Designing an antibody Fv against a putative pre-16S rRNA nuclease

This site on a putative pre-16S rRNA nuclease from Pseudomonadota posed a problem of mixed chemistry. A helical face rich in arginine and lysine also carried a glutamate and bordered a small nonpolar patch, so a binder had to accommodate both signs of charge alongside hydrophobic surface. None of these antibodies was made or assayed, and all structures and outcomes were computed predictions.

Target sequence: MILAFDYGTQKIGVASGNELLGTATPLKALPCKNTQPNWDDIAALLKEWEPEALVVGLPLNMDGSDSESTVRARKFANRLHGRFGKKVWLIDERLSTREARERTGIKKADSRVDSMAAVIIAEGFFAGDAKVF

Starting Fv: VH: QVQLQQSGAELVKPGASVKLSCKASGYTFTSYEIQWVKQRPGQGLEWIGEIFTSEGSTNYNQKFKGKATLTVDTSSSTAYMQLSSLTSEDSAVYYCANGDFYFKYWGQGTTLTVSS VL: DVVMTQTPLSLPVSLGDQASISCRSSQSLQDVSGSYELHWYLQKPGQSPKLLIYKASNRFSGVPDRFSGSGSGTDFTLKISRVEAEDLGVYFCSQDFYDIVTFGGGTKLEIK

Predicted structure:
């Protein structure tokens, strides 16, 4: 199983994923203080779920360049890897597939639920879309 | 050409505060973080902290929490560092640099002298 | 905090010599992509530092090809194939992989 993360400055969306089934479930988002993750919260999550790998979304600009959010997500992924020794995958969030979902009005992309973004990230990982690094 | 122009040398008394500036030109200010570094005479480099320039969020070296406060003014493409409760240990050259992961271009440095 | 240890502290050379500077980190600097988040700077006398090498082995724009970086894990090396007068100064390694940036103590490259 995996854990997927949608890093944000106020909170971090989290989803658990079953790689065998290709399904993801939103978990409770983790709050940040002064844009910093609570690393004890993340440690507890990893202890509870014992994931084989972690997945972090990269919110790239449409031209493939890093945005400020992309830089934060890359730093977060590096800290996950360094602190916990887990394999971390980066998933490109640019949207040929995801834009189609949003343009069709798919409610799961509703920004009111940060952990739903982490579900989308996990689904992209299972689909093999843009396991970019 | 990328340029970071820092404010001039400062001579201040212990217990005072000072605000140092770093004006950026030659690139889009909000595309890169601004980093701040301290160098005491004859010493190495010590990272103070960073600021994300579009929204103003910060990350500090624990040694400088409470000492340094980083801010930006995007309309003037200027980053600031305020140093408070100054002591002789704060006498140093202070650099700003741009870059997210490594420090690409550096300012010329501002010399701060705290004299009793 | 990640401790960055540079050796030697001082490296006297003759112009035209090869120079080699070592940097060791207390923890691995390998990032999620397999790259190394280890960087090298040169501070010439009276100047601010300038970026030379990023991610262990990549020369920054305008850096002559006589500079090369190598290494992996915790052990990194900067080499200068033929030292020129403009190469004199203090070399710093740094890491930005963990929560704070740390620098090595510096290596002064100077004339014998």
């Amino acid at each position: 199983m995996i854990l997927a993360f949608d890093y944000g400055t106020q909170k971090i969306g989290v989803a658990s994923g079953n790689e065998l089934l290709g399904t993801a479930t939103p978990l409770k988002a983790l709050p940040c203080k002064n844009t910093q993750p609570n690393w004890d919260d993340i440690a507890a999550l990893l202890k509870e779920w014992e994931p084989e790998a972690l997945v972090v979304g990269l919110p790239l600009n449409m031209d493939g360049s890093d945005s400020e959010s992309t830089v934060r997500a890359r730093k977060f992924a590096n800290r996950l890897h360094g602190r916990f020794g887990k394999k971390v995958w980066l998933i490109d969030e640019r949207l040929s597939t995801r834009e189609a979902r949003e343009r069709t009005g798919i409610k799961k992309a509703d920004s009111r639920v940060d952990s739903m973004a982490a579900v989308i990230i996990a689904e992209g990982f299972f689909a093999g879309d843009a396991k970019v690094f | 050409q990328v340029q970071l122009q820092q404010s001039g040398a400062e001579l201040v008394k212990p217990g005072a505060s000072v605000k140092l500036s770093c004006k950026a030109s030659g690139y889009t200010f909000t595309s890169y973080e601004i980093q701040w570094v301290k160098q005491r005479p004859g010493q190495g480099l010590e990272w103070i902290g960073e600021i994300f320039t579009s929204e103003g969020s910060t990350n500090y070296n624990q040694k400088f929490k409470g000492k340094a406060t980083l801010t930006v003014d995007t309309s003037s493409s200027t980053a600031y560092m305020q140093l408070s409760s100054l002591t002789s240990e704060d006498s140093a050259v202070y650099y700003c640099a741009n870059g997210d992961f490594y420090f690409k271009y550096w300012g010329q440095g501002t010399t701060l002298t705290v004299s009793s | 905090d990640v401790v960055m240890t540079q050796t030697p502290l001082s490296l006297p050379v003759s112009l035209g010599d090869q120079a080699s500077i070592s940097c060791r980190s207390s923890q691995s600097l390998q990032d999620v992509s397999g790259s190394y988040e280890l960087h090298w700077y040169l501070q010439k006398p009276g100047q601010s530092p300038k970026l030379l090498i990023y991610k262990a082995s990549n020369r920054f724009s305008g850096v002559p090809d006589r500079f090369s970086g190598s290494g992996s894990g915790t052990d990194f090396t900067l080499k200068i194939s033929r030292v020129e007068a403009e190469d004199l100064g203090v070399y710093f390694c740094s890491q930005d992989f963990y929560d704070i940036v740390t620098f090595g103590g510096g290596t002064k490259l100077e004339i014998k």

Residues were numbered sequentially along each chain, with H: marking the heavy chain, L: the light chain and no prefix the target. Each variant was built on and compared with the baseline, the best design so far.

1. H:T58S + L:F97L shortened two side chains. H:T58 in CDR-H2 had grazed N34, T35 and Q36, while L:F97 in CDR-L3 had rested against N78 and G82. The variant ranked far better and became the baseline. The serine still brushed N34 and T35, and the leucine kept only N78. Leucine may have fitted against the helix more easily than a rigid ring, but the contacts did not explain so large a gain, and neither swap could be credited alone.

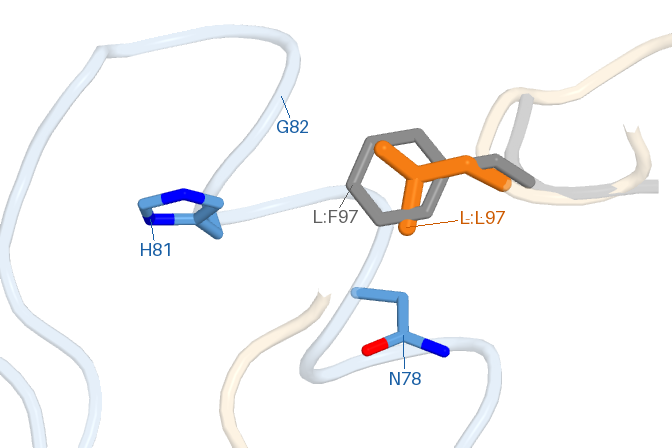
L:F97L is shown with N78, H81 and G82, with the old side chain gray, the new one orange and target residues blue. These views use one predicted model apiece and draw its polar contacts as dashes; the discussion ignores those that don't recur across predictions.

2. L:L97I + L:D99S altered CDR-L3, where the leucine had touched N78 and the aspartate had formed salt bridges with R79 and R83. This pair ranked far worse and was dropped. The Fv could no longer be placed reliably on the target. Removing the charge that paired with two arginines was a plausible cause, although isoleucine's branching near the backbone could also have contributed.

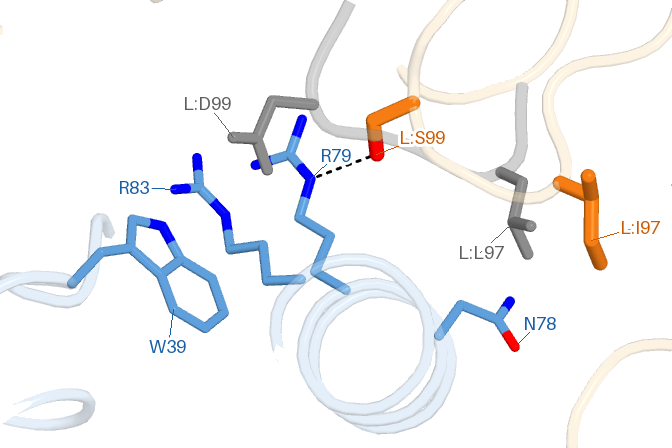
L:L97I + L:D99S is shown with W39, N78, R79 and R83.

3. H:E55F replaced a CDR-H2 glutamate that had made a salt bridge with R72 and a backbone hydrogen bond to E68, close to that residue's like charge. The result ranked far worse, leaving the baseline unchanged. Phenylalanine only skimmed E68 and R72, suggesting that the lost polar interactions had been worth more than any relief from repulsion.

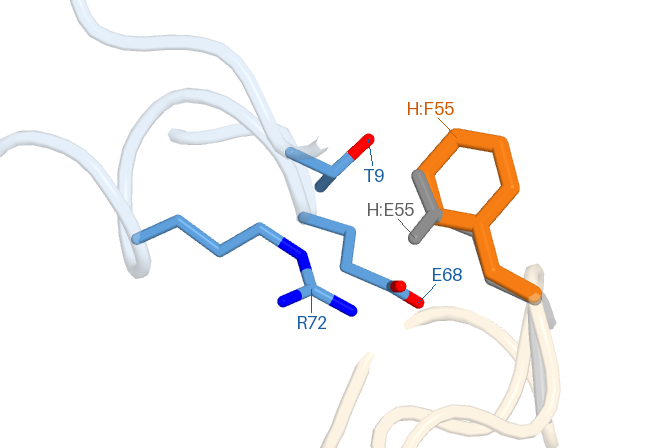
H:E55F is shown with T9, E68 and R72.

4. L:Y98D put an acid in place of the CDR-L3 tyrosine that had lain against G82. It ranked far worse and was set aside. No dependable binding arrangement emerged. Glycine leaves the helix backbone exposed for a broad ring to cover, and a short carboxylate probably could not fill that role, even with arginines nearby.

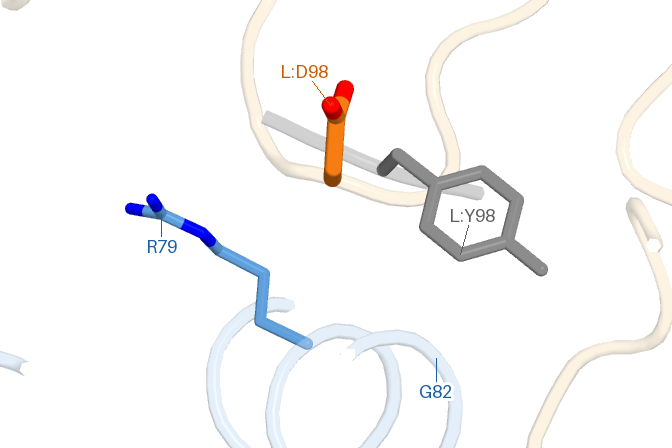
L:Y98D is shown with R79 and G82.

5. H:T30Y enlarged a CDR-H1 residue that had only just reached E68. The variant ranked worse, so threonine stayed. Tyrosine found no consistent partner on the target. The added bulk apparently bought nothing, though such marginal contacts left the decline unexplained.

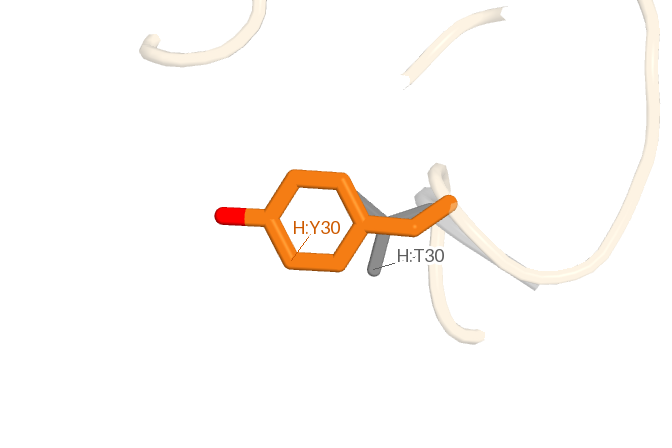
H:T30Y is shown with no target residue close enough to draw.

6. H:D100I + L:V32F changed CDR-H3 and CDR-L1 together. H:D100 had packed against V71 and made a backbone hydrogen bond to K75. L:V32 had nestled among A77, H81, V88 and L90, with a backbone hydrogen bond to N78. Ranking far worse, the combination was discarded. Its placement on the target was too uncertain to assign contacts. Phenylalanine may have overfilled the valine's niche, but harm from the isoleucine could not be excluded.

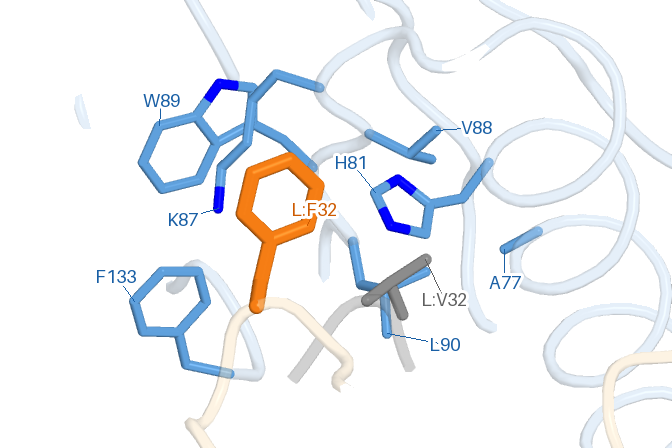
L:V32F, laid onto the earlier design's pose, is shown with A77, H81, K87, V88, W89, L90 and F133.

7. H:D100N exchanged the aspartate beside V71 and K75 for its neutral amide. This ranked better and was carried forward. Asparagine preserved both the V71 packing and the backbone hydrogen bond to K75. The aspartate had made no salt bridge to the target, so a similar shape without the charge may have cost less to shield from water beside a valine.

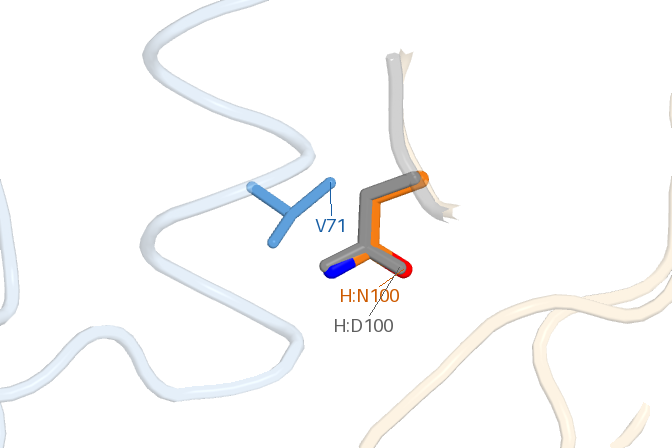
H:D100N is shown with V71.

8. L:V32I + L:L97F enlarged the CDR-L1 valine and restored the original CDR-L3 ring. The valine had contacted A77, H81, V88 and L90 and bonded through its backbone to N78, which the leucine also touched. The variant ranked worse, and neither swap was kept. Isoleucine retained the four packing partners but lost the hydrogen bond, while phenylalanine touched N78 and regained G82. Extra bulk may have nudged CDR-L1 away from N78, though either swap could have been responsible.

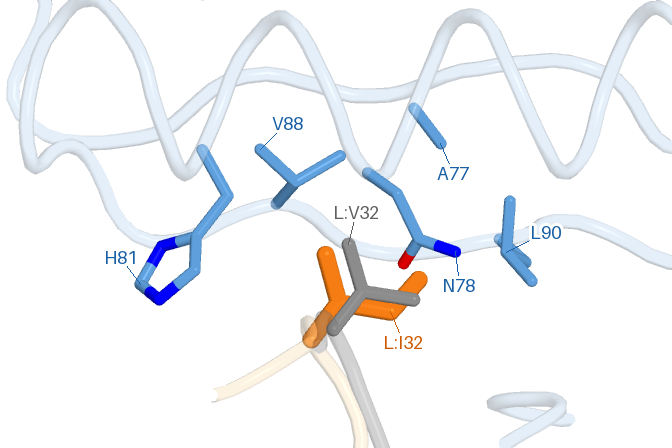
L:V32I is shown with A77, N78, H81, V88 and L90.

9. H:S57I made a CDR-H2 position nonpolar where serine had hydrogen-bonded to R72. It ranked better and became the baseline. Isoleucine gave up that bond and settled against T9. Elsewhere, H:E55 gained packing against E68 and L:D99 gained a hydrogen bond to W39. With R72 still paired to H:E55, the serine's bond was probably dispensable, and the benefit may have included a small shift of the whole interface.

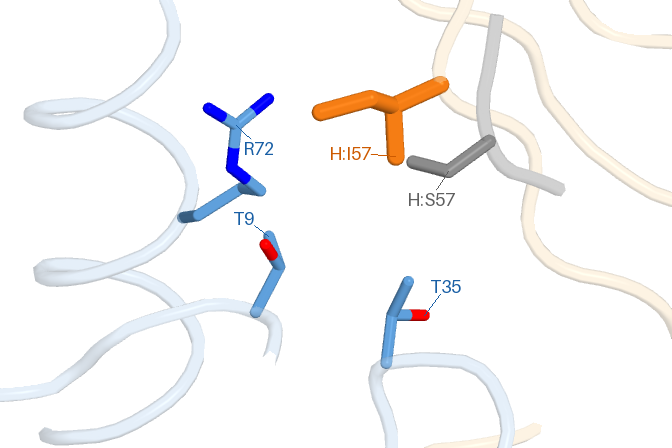
H:S57I is shown with T9, T35 and R72.

10. L:S33T added a methyl group to the CDR-L1 serine that had leaned on F133. The ranking was essentially unchanged, and the baseline kept serine. Threonine reached V132 as well as F133, but extra contact at the end of the target chain seemed to count for little.

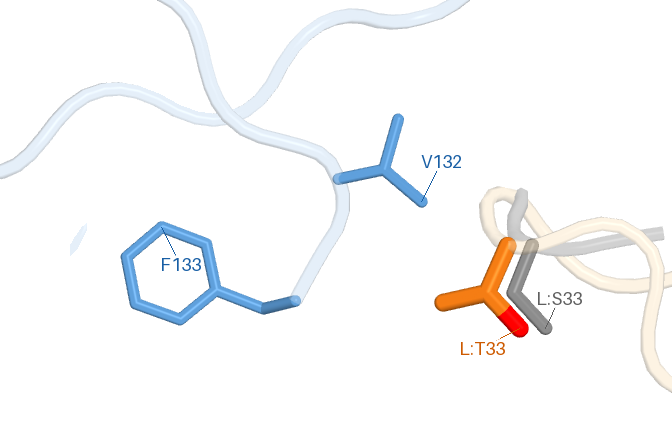
L:S33T is shown with V132 and F133.

11. H:E55Y replaced the glutamate that had paired with R72 while packing against E68 and bonding to it through the backbone. Tyrosine ranked worse and was not retained. It made only glancing contact with E68. New hydrogen bonds ran from H:S54 to E68 and from the L:Q30 backbone to H81, while that from L:D99 to W39 disappeared. As with phenylalanine, an aromatic ring apparently could not make up for the salt bridge.

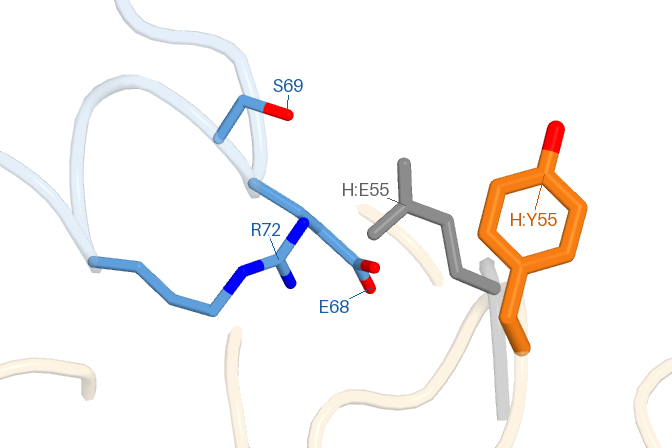
H:E55Y is shown with E68, S69 and R72.

12. H:S54A + H:I57S trimmed two CDR-H2 residues, a serine whose backbone had bonded to E68 and the isoleucine that had met T9. The baseline stood, as the pair ranked worse. Alanine kept the backbone bond, H:S57 traded T9 for its earlier hydrogen bond to R72, and L:D99 lost W39. This reversal was consistent with a preference for isoleucine at H:57, although the alanine's effect was not isolated.

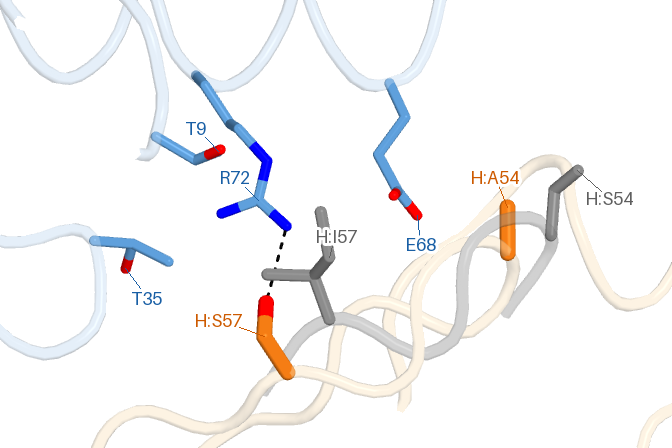
H:S54A + H:I57S is shown with T9, T35, E68 and R72.

13. L:V32N introduced an amide where valine had sat among A77, H81, V88 and L90 with its backbone bonded to N78. The swap ranked worse and was left behind. Asparagine kept the N78 bond, touched H81, V88 and F133, and hydrogen-bonded to the V88 backbone, but lost A77 and L90. The new bond probably did not repay the loss of nonpolar packing.

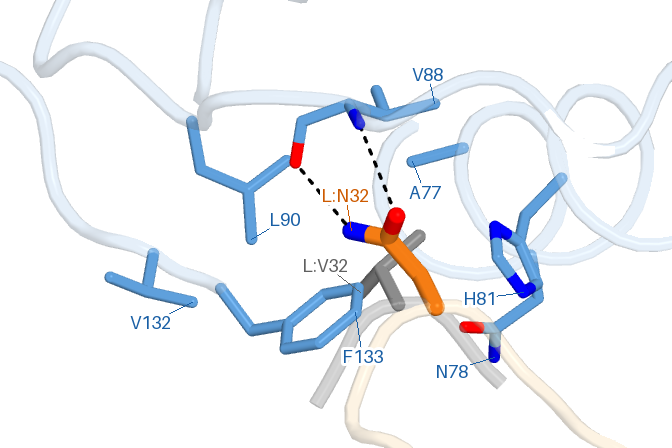
L:V32N is shown with A77, N78, H81, V88, L90, V132 and F133.

14. H:F52R + H:S54D brought two charges into CDR-H2. The phenylalanine had spanned E68, V71 and R72, and the serine's backbone had bonded to E68. This variant ranked far worse and was not adopted. The prediction settled on no trustworthy complex. Arginine near R72, aspartate near E68 and the loss of the ring were all plausible causes that could not be separated.

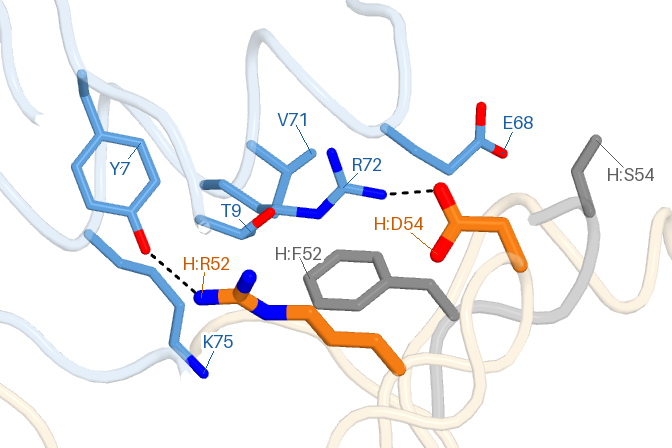
H:F52R + H:S54D is shown with Y7, T9, E68, V71, R72 and K75.

The best design overall was variant 9, carrying H:S57I + H:T58S + H:D100N + L:F97L. It ranked far better than the starting Fv, and its interface was predicted with confidence.

Final Fv: VH: QVQLQQSGAELVKPGASVKLSCKASGYTFTSYEIQWVKQRPGQGLEWIGEIFTSEGISNYNQKFKGKATLTVDTSSSTAYMQLSSLTSEDSAVYYCANGNFYFKYWGQGTTLTVSS VL: DVVMTQTPLSLPVSLGDQASISCRSSQSLQDVSGSYELHWYLQKPGQSPKLLIYKASNRFSGVPDRFSGSGSGTDFTLKISRVEAEDLGVYFCSQDLYDIVTFGGGTKLEIK

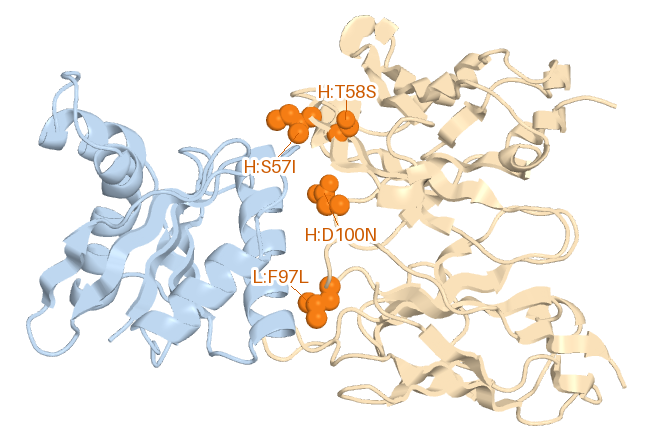
The whole final complex is shown with the target pale blue, the binder pale orange and side chains that differ from the start as orange spheres.

The predictions favored a binder whose acids met specific basic partners: H:E55 with R72, and L:D99 with R79 and R83. H:E33 and H:E50 likewise paired with K75, and H:F101 covered V71, R74 and K75, though these three were never varied. Negative charge was not favored everywhere, since neutral asparagine did better at H:100 beside V71.

Around those charges, the predictions favored well-fitted packing: a small nonpolar valine at L:32 against A77, H81, V88 and L90, isoleucine at H:57 against T9, and tyrosine at L:98 over G82. Support for phenylalanine at H:52 and leucine at L:97 came only from paired swaps. The changes to avoid for predicted binding were rings at H:55, an acid at L:98 and a polar side chain at L:32, and probably also extra bulk at L:32 or new charges beside like charges on the target.